# Mutations in a minibinder against a tetracycline repressor-like domain

The target is a bacterial tetracycline repressor-like C-terminal domain-containing protein, possibly just one domain of it. Its binding site is mostly helical, with hydrophobic patches among polar and charged side chains.

Target sequence: MAQGDPSQDAYAFLVQTCEQAIASGRFRPELQDPHEVAQILWSSRHGLVSLRIAKEHDDWVQWRDVQATATRLQDVMFTGLLRRGRASLGLT

Starting minibinder, with 66 residues and two helices: MTEEELDETNDEWLEIELKLGAKAEANGNDPEAMREYDTQTFEFLRFAVRQPVKLDEREEERRRRR

Folding the sequences together gives this model.
Amino acid sequence: MAQGDPSQDAYAFLVQTCEQAIASGRFRPELQDPHEVAQILWSSRHGLVSLRIAKEHDDWVQWRDVQATATRLQDVMFTGLLRRGRASLGLT
Amino acid sequence: MTEEELDETNDEWLEIELKLGAKAEANGNDPEAMREYDTQTFEFLRFAVRQPVKLDEREEERRRRR
């Protein structure tokens, strides 16, 4: 794996980690592309951060606490990516 | 970067991401500033993905308790 650009290396490591999670059977069976999973996660996190920065001055948005929202977004996203209900039963 | 840095709290990661994202926007999305911001986003997401089973179990307990 080539190294020299920190952001490219970090993306490659994220994809590798997603691939390992897919292979372990912890994600929904229709999620077989680690790049797709990585880009879903990237889009959600980037949107949280970039919208807050770009629109923090917009008082028509009743912004909730950003830390609490980030935690909730992470929980919701992983609930949707992981097997539904009892995960061990989803593998049988 | 070490595994202990990957265990840092979500709060610390978010503060850095907000700071780097705001710096990039203030500088017209300078390529090097955007690269720095993207690196932080990917490092956080890598940390988050490494805990998928524990996240599923914690979410189910949280729902039951709430």
């Amino acid at each position: 794996m080539a190294q020299g650009d920190p952001s490219q290396d970090a993306y490659a490591f994220l994809v590798q980690t997603c691939e390992q999670a897919i292979a372990s059977g912890r994600f929904r069976p229709e999620l077989q592309d680690p790049h797709e999973v990585a880009q879903i996660l990237w889009s959600s996190r980037h949107g949280l951060v970039s919208l807050r920065i770009a629109k923090e001055h917009d008082d028509w948005v009743q912004w909730r606490d950003v830390q609490a929202t980030a935690t909730r977004l992470q929980d919701v996203m992983f609930t949707g990516l992981l097997r539904r209900g009892r995960a061990s039963l989803g593998l049988t | 970067m070490t595994e202990e840095e990957l265990d840092e709290t979500n709060d610390e990661w978010l503060e850095i991401e907000l700071k780097l994202g705001a710096k990039a926007e203030a500088n017209g999305n300078d390529p090097e500033a955007m690269r720095e911001y993207d690196t932080q986003t990917f490092e956080f997401l890598r940390f988050a993905v490494r805990q998928p089973v524990k996240l599923d179990e914690r979410e189910e307990e949280r729902r039951r308790r709430r």

All structures are computed, and every statement about binding rests on a prediction rather than a measurement. Each mutant is made from, and compared with, the parent sequence, meaning the best design so far. Mutations are always in the binder.

## F42M

F42, in helix 2, lies against target S7, A10, Y11 and W42. Methionine here brings a large predicted loss. The mutant cannot be placed reliably on the target, so no contacts explain the result, although a flexible chain may fill this patch poorly.

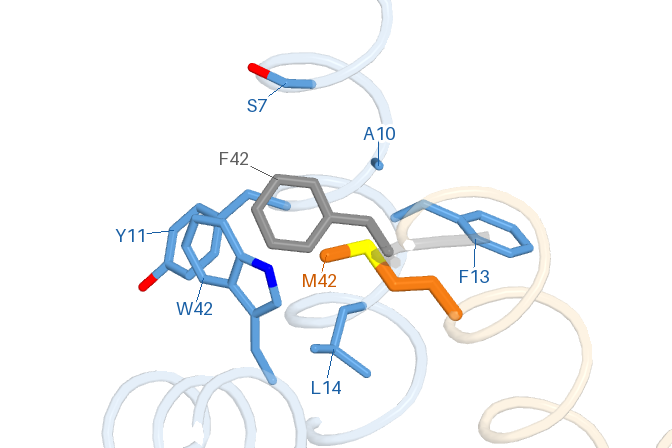
F42M beside target A10, Y11 and W42, with the old side chain gray, the new one orange and target residues blue. These views use one predicted model apiece and draw its polar contacts as dashes; some don't hold up in repeat predictions, and the text doesn't count them.

## E3A, P52T and L55I

E3, in helix 1, has no persistent contact; in helix 2, P52 touches target R26 and L82, and L55 touches target F78. The modelled interface improves, and this mutant becomes the parent sequence. T52 meets target F78 and L82, I55 disengages, and binder N10 gains hydrogen bonds to target R45 and T71. Removing proline may regularize the helix, but no mutation can be credited alone.

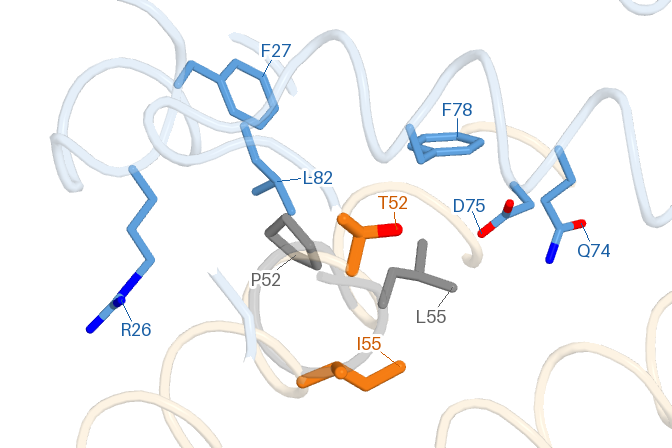
P52T and L55I near target R26, F78 and L82.

## D11E, L45M and V49I

D11, in helix 1, touches target Q67. In helix 2, L45 sits against target L14, L41 and W42, and V49 against target T17 and F78. Predicted binding is essentially unchanged, and the parent sequence stays. The replacements keep these partners, with I49 also reaching target L41, probably because each preserves the original chemistry.

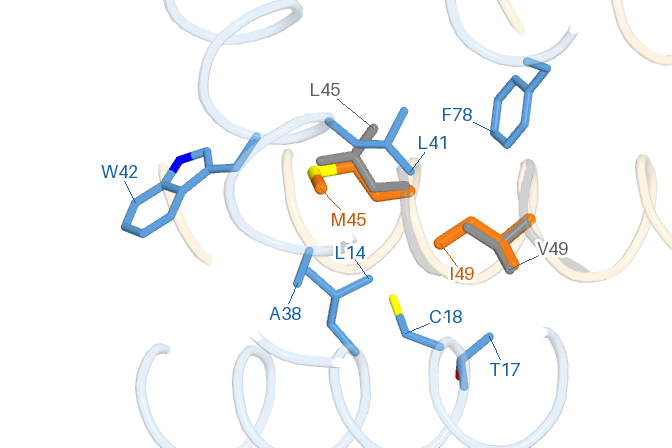
V49I and L45M among target L14, T17, L41, W42 and F78.

## L18K

L18, in helix 1, rests on target I53. With lysine, predicted binding is weaker. K18 only grazes target V49, I53, V66 and Q67, suggesting that a charged chain cannot replace leucine's hydrophobic packing.

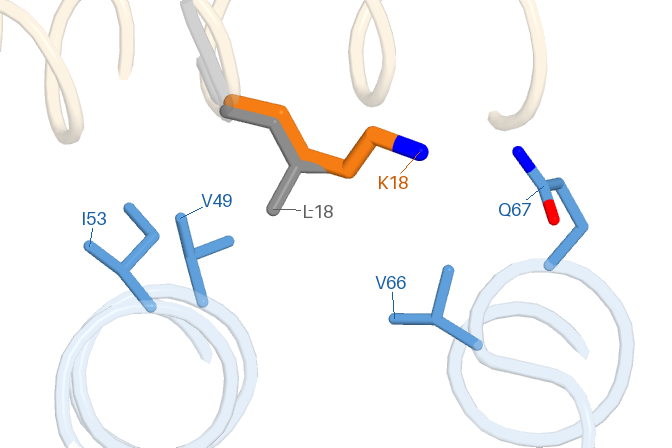
L18K near target V49, I53, V66 and Q67.

## D7R

D7, early in helix 1, contacts target T71. Arginine is expected to enhance affinity and is carried forward. R7 keeps that contact and adds a salt bridge to target D75, while binder I55 and D56 engage target L89 and S88, respectively. Reversing a negative charge near an acidic target residue is the likely benefit.

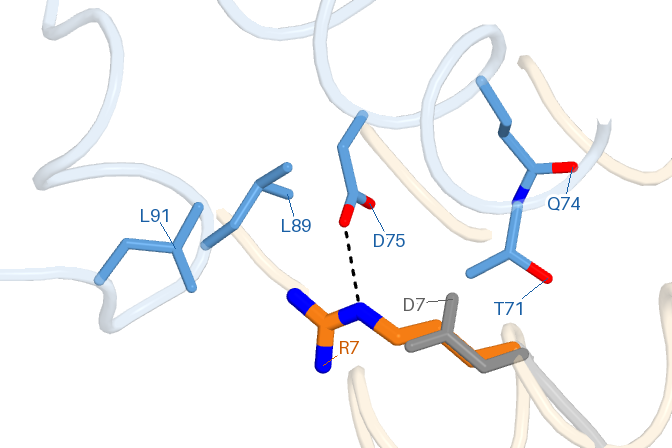
D7R beside target T71, Q74 and D75.

## K19E, A22S and F42L

In helix 1, K19 has no lasting partner and A22 touches target I53; F42 occupies the patch around target W42. The prediction hardly moves, and the mutations are not kept. S22 only brushes target I53, while L42 loses target S7 but holds A10, Y11 and W42, apparently preserving enough hydrophobic packing.

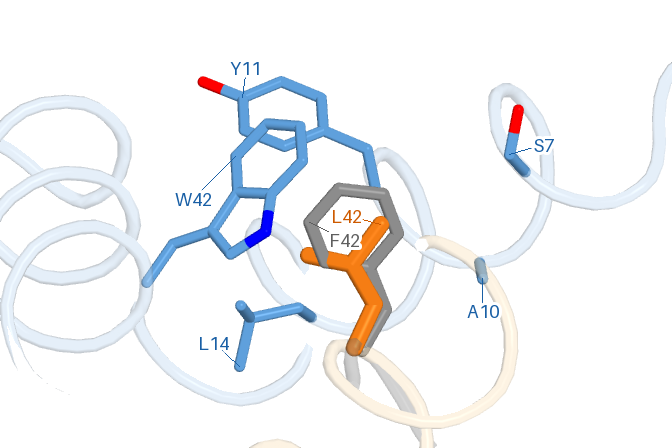
F42L against target S7, A10, Y11 and W42.

## D11A, F42L and R46A

D11 contacts target Q67, and F42 the patch around target W42. R46, in helix 2, lies along target F13, L14 and T17, hydrogen-bonding to the last. The modelled interface holds level, so the parent sequence remains. A46 still touches target F13 and L14, A11 makes a backbone hydrogen bond with target Q67, and L42 packs as before. The arginine's hydrogen bond seems dispensable, though contacts gained elsewhere could compensate.

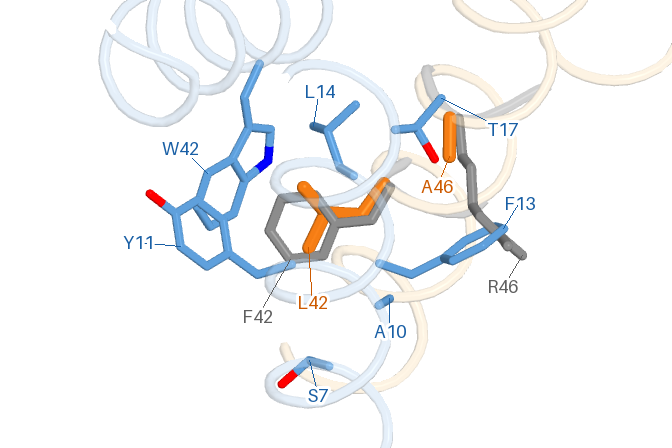
F42L and R46A near target Y11, F13, L14, T17 and W42.

## D11L, E25K and T52S

D11 and E25, in helix 1, touch target Q67 and I53, respectively, and T52 touches target F78 and L82. No clear gain or loss is predicted, and nothing is carried forward. L11 and K25 keep the same partners, while S52 retains only target F78. Charge at binder positions 11 and 25 appears to matter little.

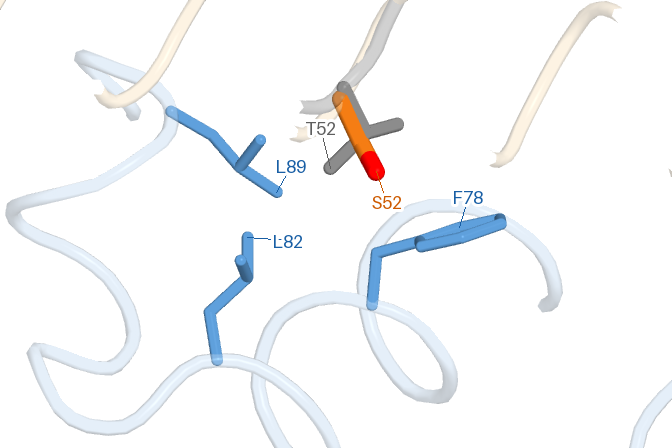
T52S beside target F78, L82 and L89.

## V49R, R50Q and T52L

V49 contacts target T17 and F78, its neighbor R50 contacts target T17, and T52 contacts target F78 and L82. The modelled interface deteriorates sharply. R49 reaches target C18 and bonds to the backbone of target T17, L52 loses target L82, and binder R7 loses its salt bridge. A long, charged chain in a largely hydrophobic spot may shift the binder, though the other mutations could contribute.

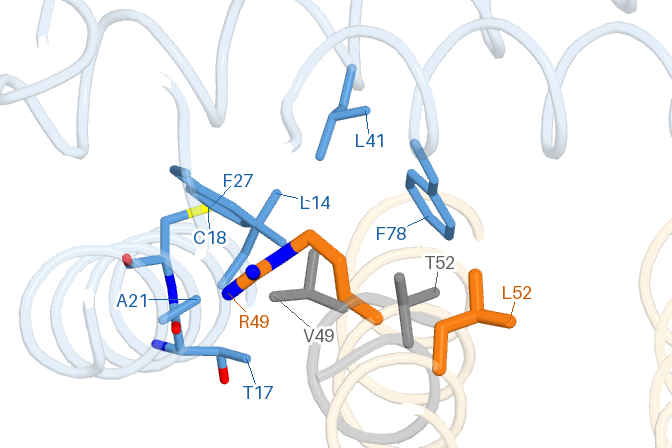
V49R and T52L among target T17, C18 and F78.

## L45Y, E57D and E60Y

L45 nestles among target L14, L41 and W42. Further along helix 2, E57 touches target R26 and E60 forms a salt bridge with it. By the model, this mutant is much less likely to bind. Y45 leaves target W42 for R45, F78 and a hydrogen bond to S44; binder D57 takes over the salt bridge, and Y60 lies on target R26 and R84. Tyrosine may be too bulky or polar for the leucine's pocket, but its effect is not isolated.

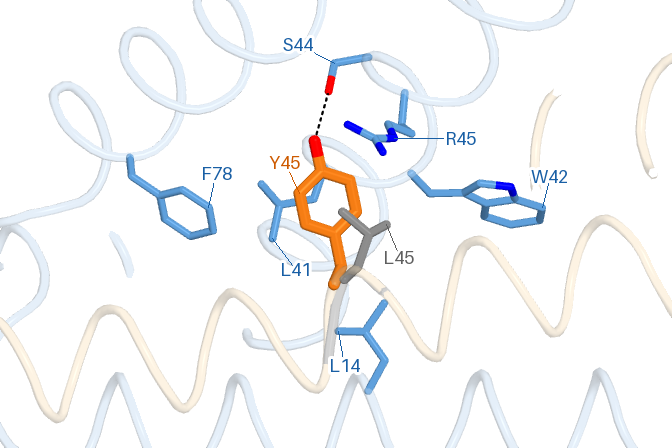
L45Y among target L14, L41, W42, S44, R45 and F78.

## F42L

F42, which contacts target S7, A10, Y11 and W42, now changes to leucine alone. Predicted binding stays about the same, and the parent sequence keeps phenylalanine. L42 retains all but target S7, and binder D38 gains contact with target W42. An aromatic ring thus seems unnecessary; branched leucine may fit where the more flexible methionine does not.

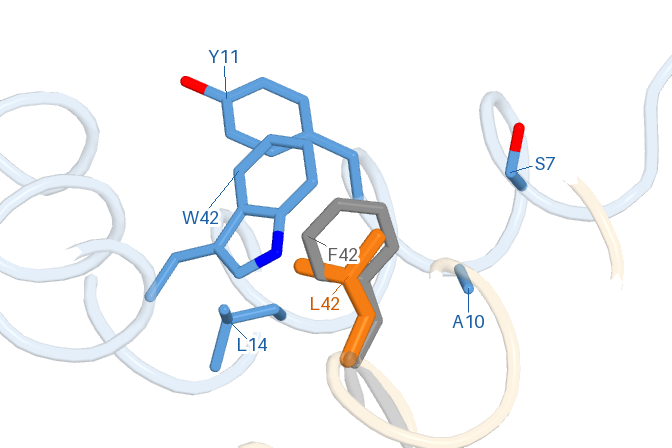
F42L beside target A10, Y11, L14 and W42.

## L45Y, R46Y and R63N

L45 contacts target L14, L41 and W42, and R46 contacts target F13, L14 and T17. R63, late in helix 2, sits near the like-charged target R84. The result is a predicted loss. Y45 again gives up target W42, Y46 loses target L14 and the hydrogen bond to target T17, and N63 scarcely meets target R84. The recurrence of L45Y suggests a poor fit without proving it.

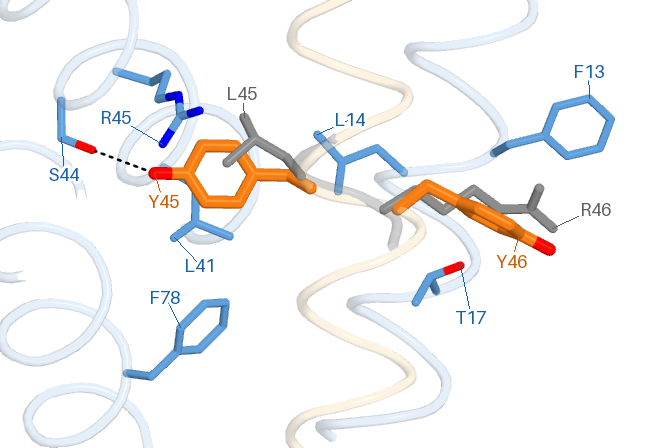
L45Y and R46Y near target F13, L14, T17, L41 and S44.

## L6E, R7Y and L45F

In helix 1, L6 skims target Q74, while R7 touches target T71 and pairs with target D75; L45 fills the pocket beside target L41. Together these mutations are expected to reduce affinity. E6 gains polar bonds to target Q74 and R86, but Y7 trades the salt bridge for contact with target L91. F45 keeps the leucine's partners and adds target R45. The lost charge pair, crowding by the ring at position 45, or both may be responsible.

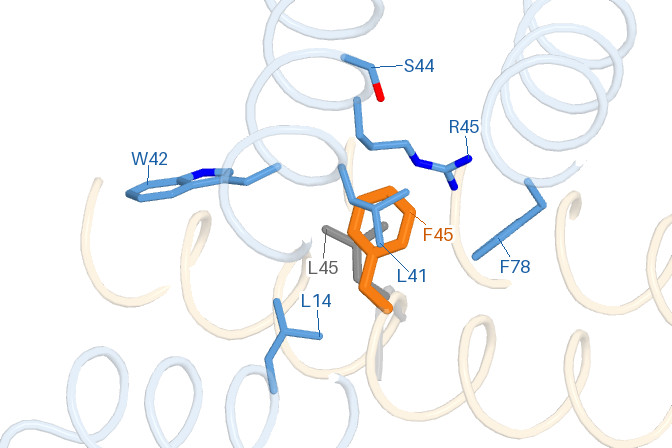
L45F among target L14, L41, W42 and R45.

## D11L

D11, which lies against target Q67, becomes leucine on its own. Expected affinity is little altered, and the mutation is not retained. L11 touches the same residue. As mutants with glutamate or alanine here also hold level, this position looks permissive.

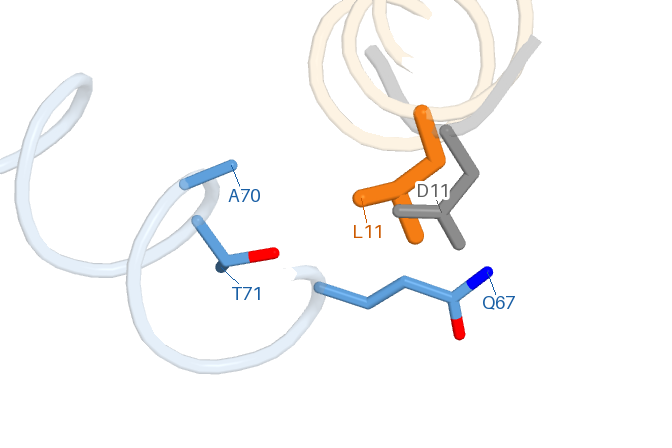
D11L beside target Q67, A70 and T71.

## E61A

E61, late in helix 2, has no stable target contact. The modelled interface is comparable with alanine, so the parent sequence stands. A61 also lacks a partner, which probably explains the indifference.

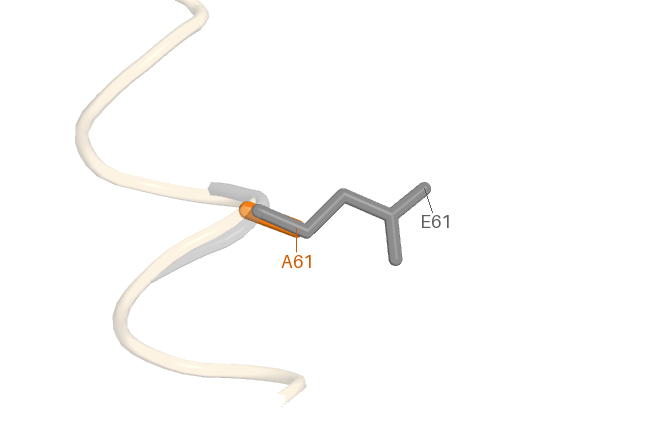
E61A, with no target residue close enough to be drawn.

## M34Y, E57W and R63Y

In helix 2, M34 has no regular partner, E57 touches target R26, and R63 lies near target R84. Predicted binding is far weaker. Y34 reaches target H46, but W57 hardly touches target R26, Y63 finds no partner, and the distant salt bridge from binder R7 disappears. The added rings may shift the binder's seating; which matters most is unclear.

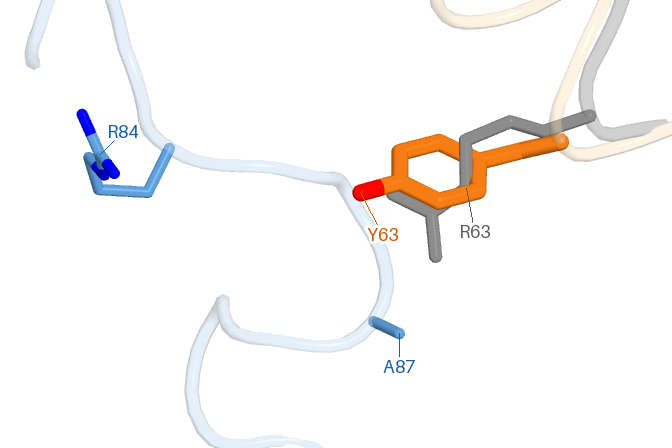
R63Y near target R84 and A87.

## L14Y

Binder L14, in helix 1, rests on target V66, Q67 and A70. With tyrosine, the modelled interface deteriorates. Y14 keeps target V66 but exchanges the others for target L48 and V49, suggesting that the larger, polar-tipped ring does not fit the leucine's place.

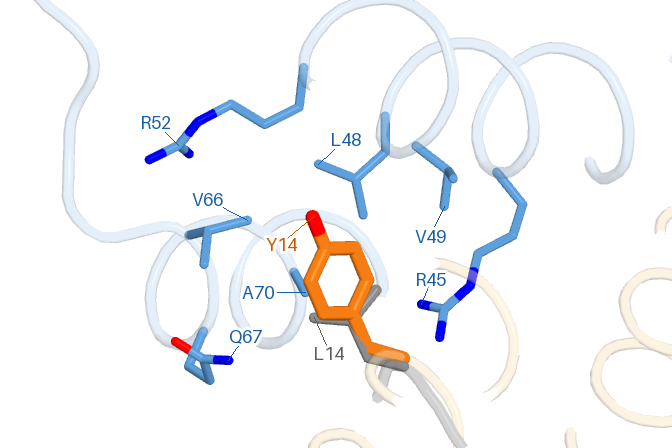
L14Y among target L48, V49, V66, Q67 and A70.

## The final design and what the predictions favor

The best design is the D7R mutant, which also carries E3A, P52T and L55I. Its interface is modelled with confidence, and its predicted binding is far stronger than that of the starting design.

Final sequence: MTAEELRETNDEWLEIELKLGAKAEANGNDPEAMREYDTQTFEFLRFAVRQTVKIDEREEERRRRR

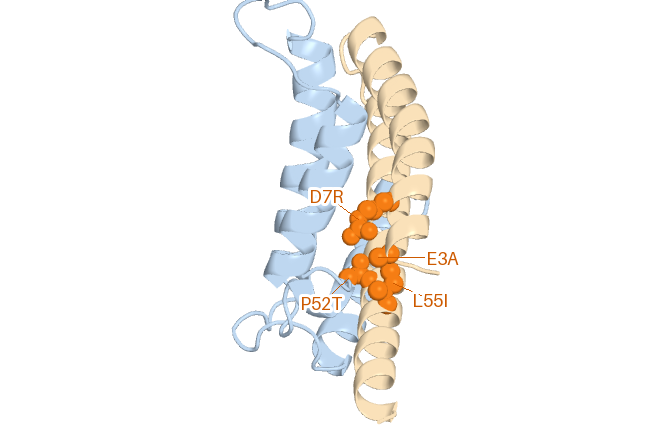
The final complex, with the target pale blue, the binder pale orange and side chains that differ from the start as orange spheres.

The predictions favor closely fitting hydrophobic side chains on both binder helices. In helix 1, leucine suits position 14, against target V66 and A70, and position 18, against target I53. In helix 2, position 42 accepts phenylalanine or leucine, position 45 leucine or methionine, and position 49 valine or isoleucine, together covering the target surface around W42, L41 and F78.

Beyond this core, the predictions favor arginine at position 7, opposite target D75. Threonine or serine appears suitable at position 52, though neither is tested alone, and positions 11 and 61 tolerate change. F42M, L18K and L14Y are each disfavored individually. With less certainty, because the mutations come in groups, the predictions also argue against aromatic rings at position 45, arginine at 49 and added aromatic bulk near the end of helix 2.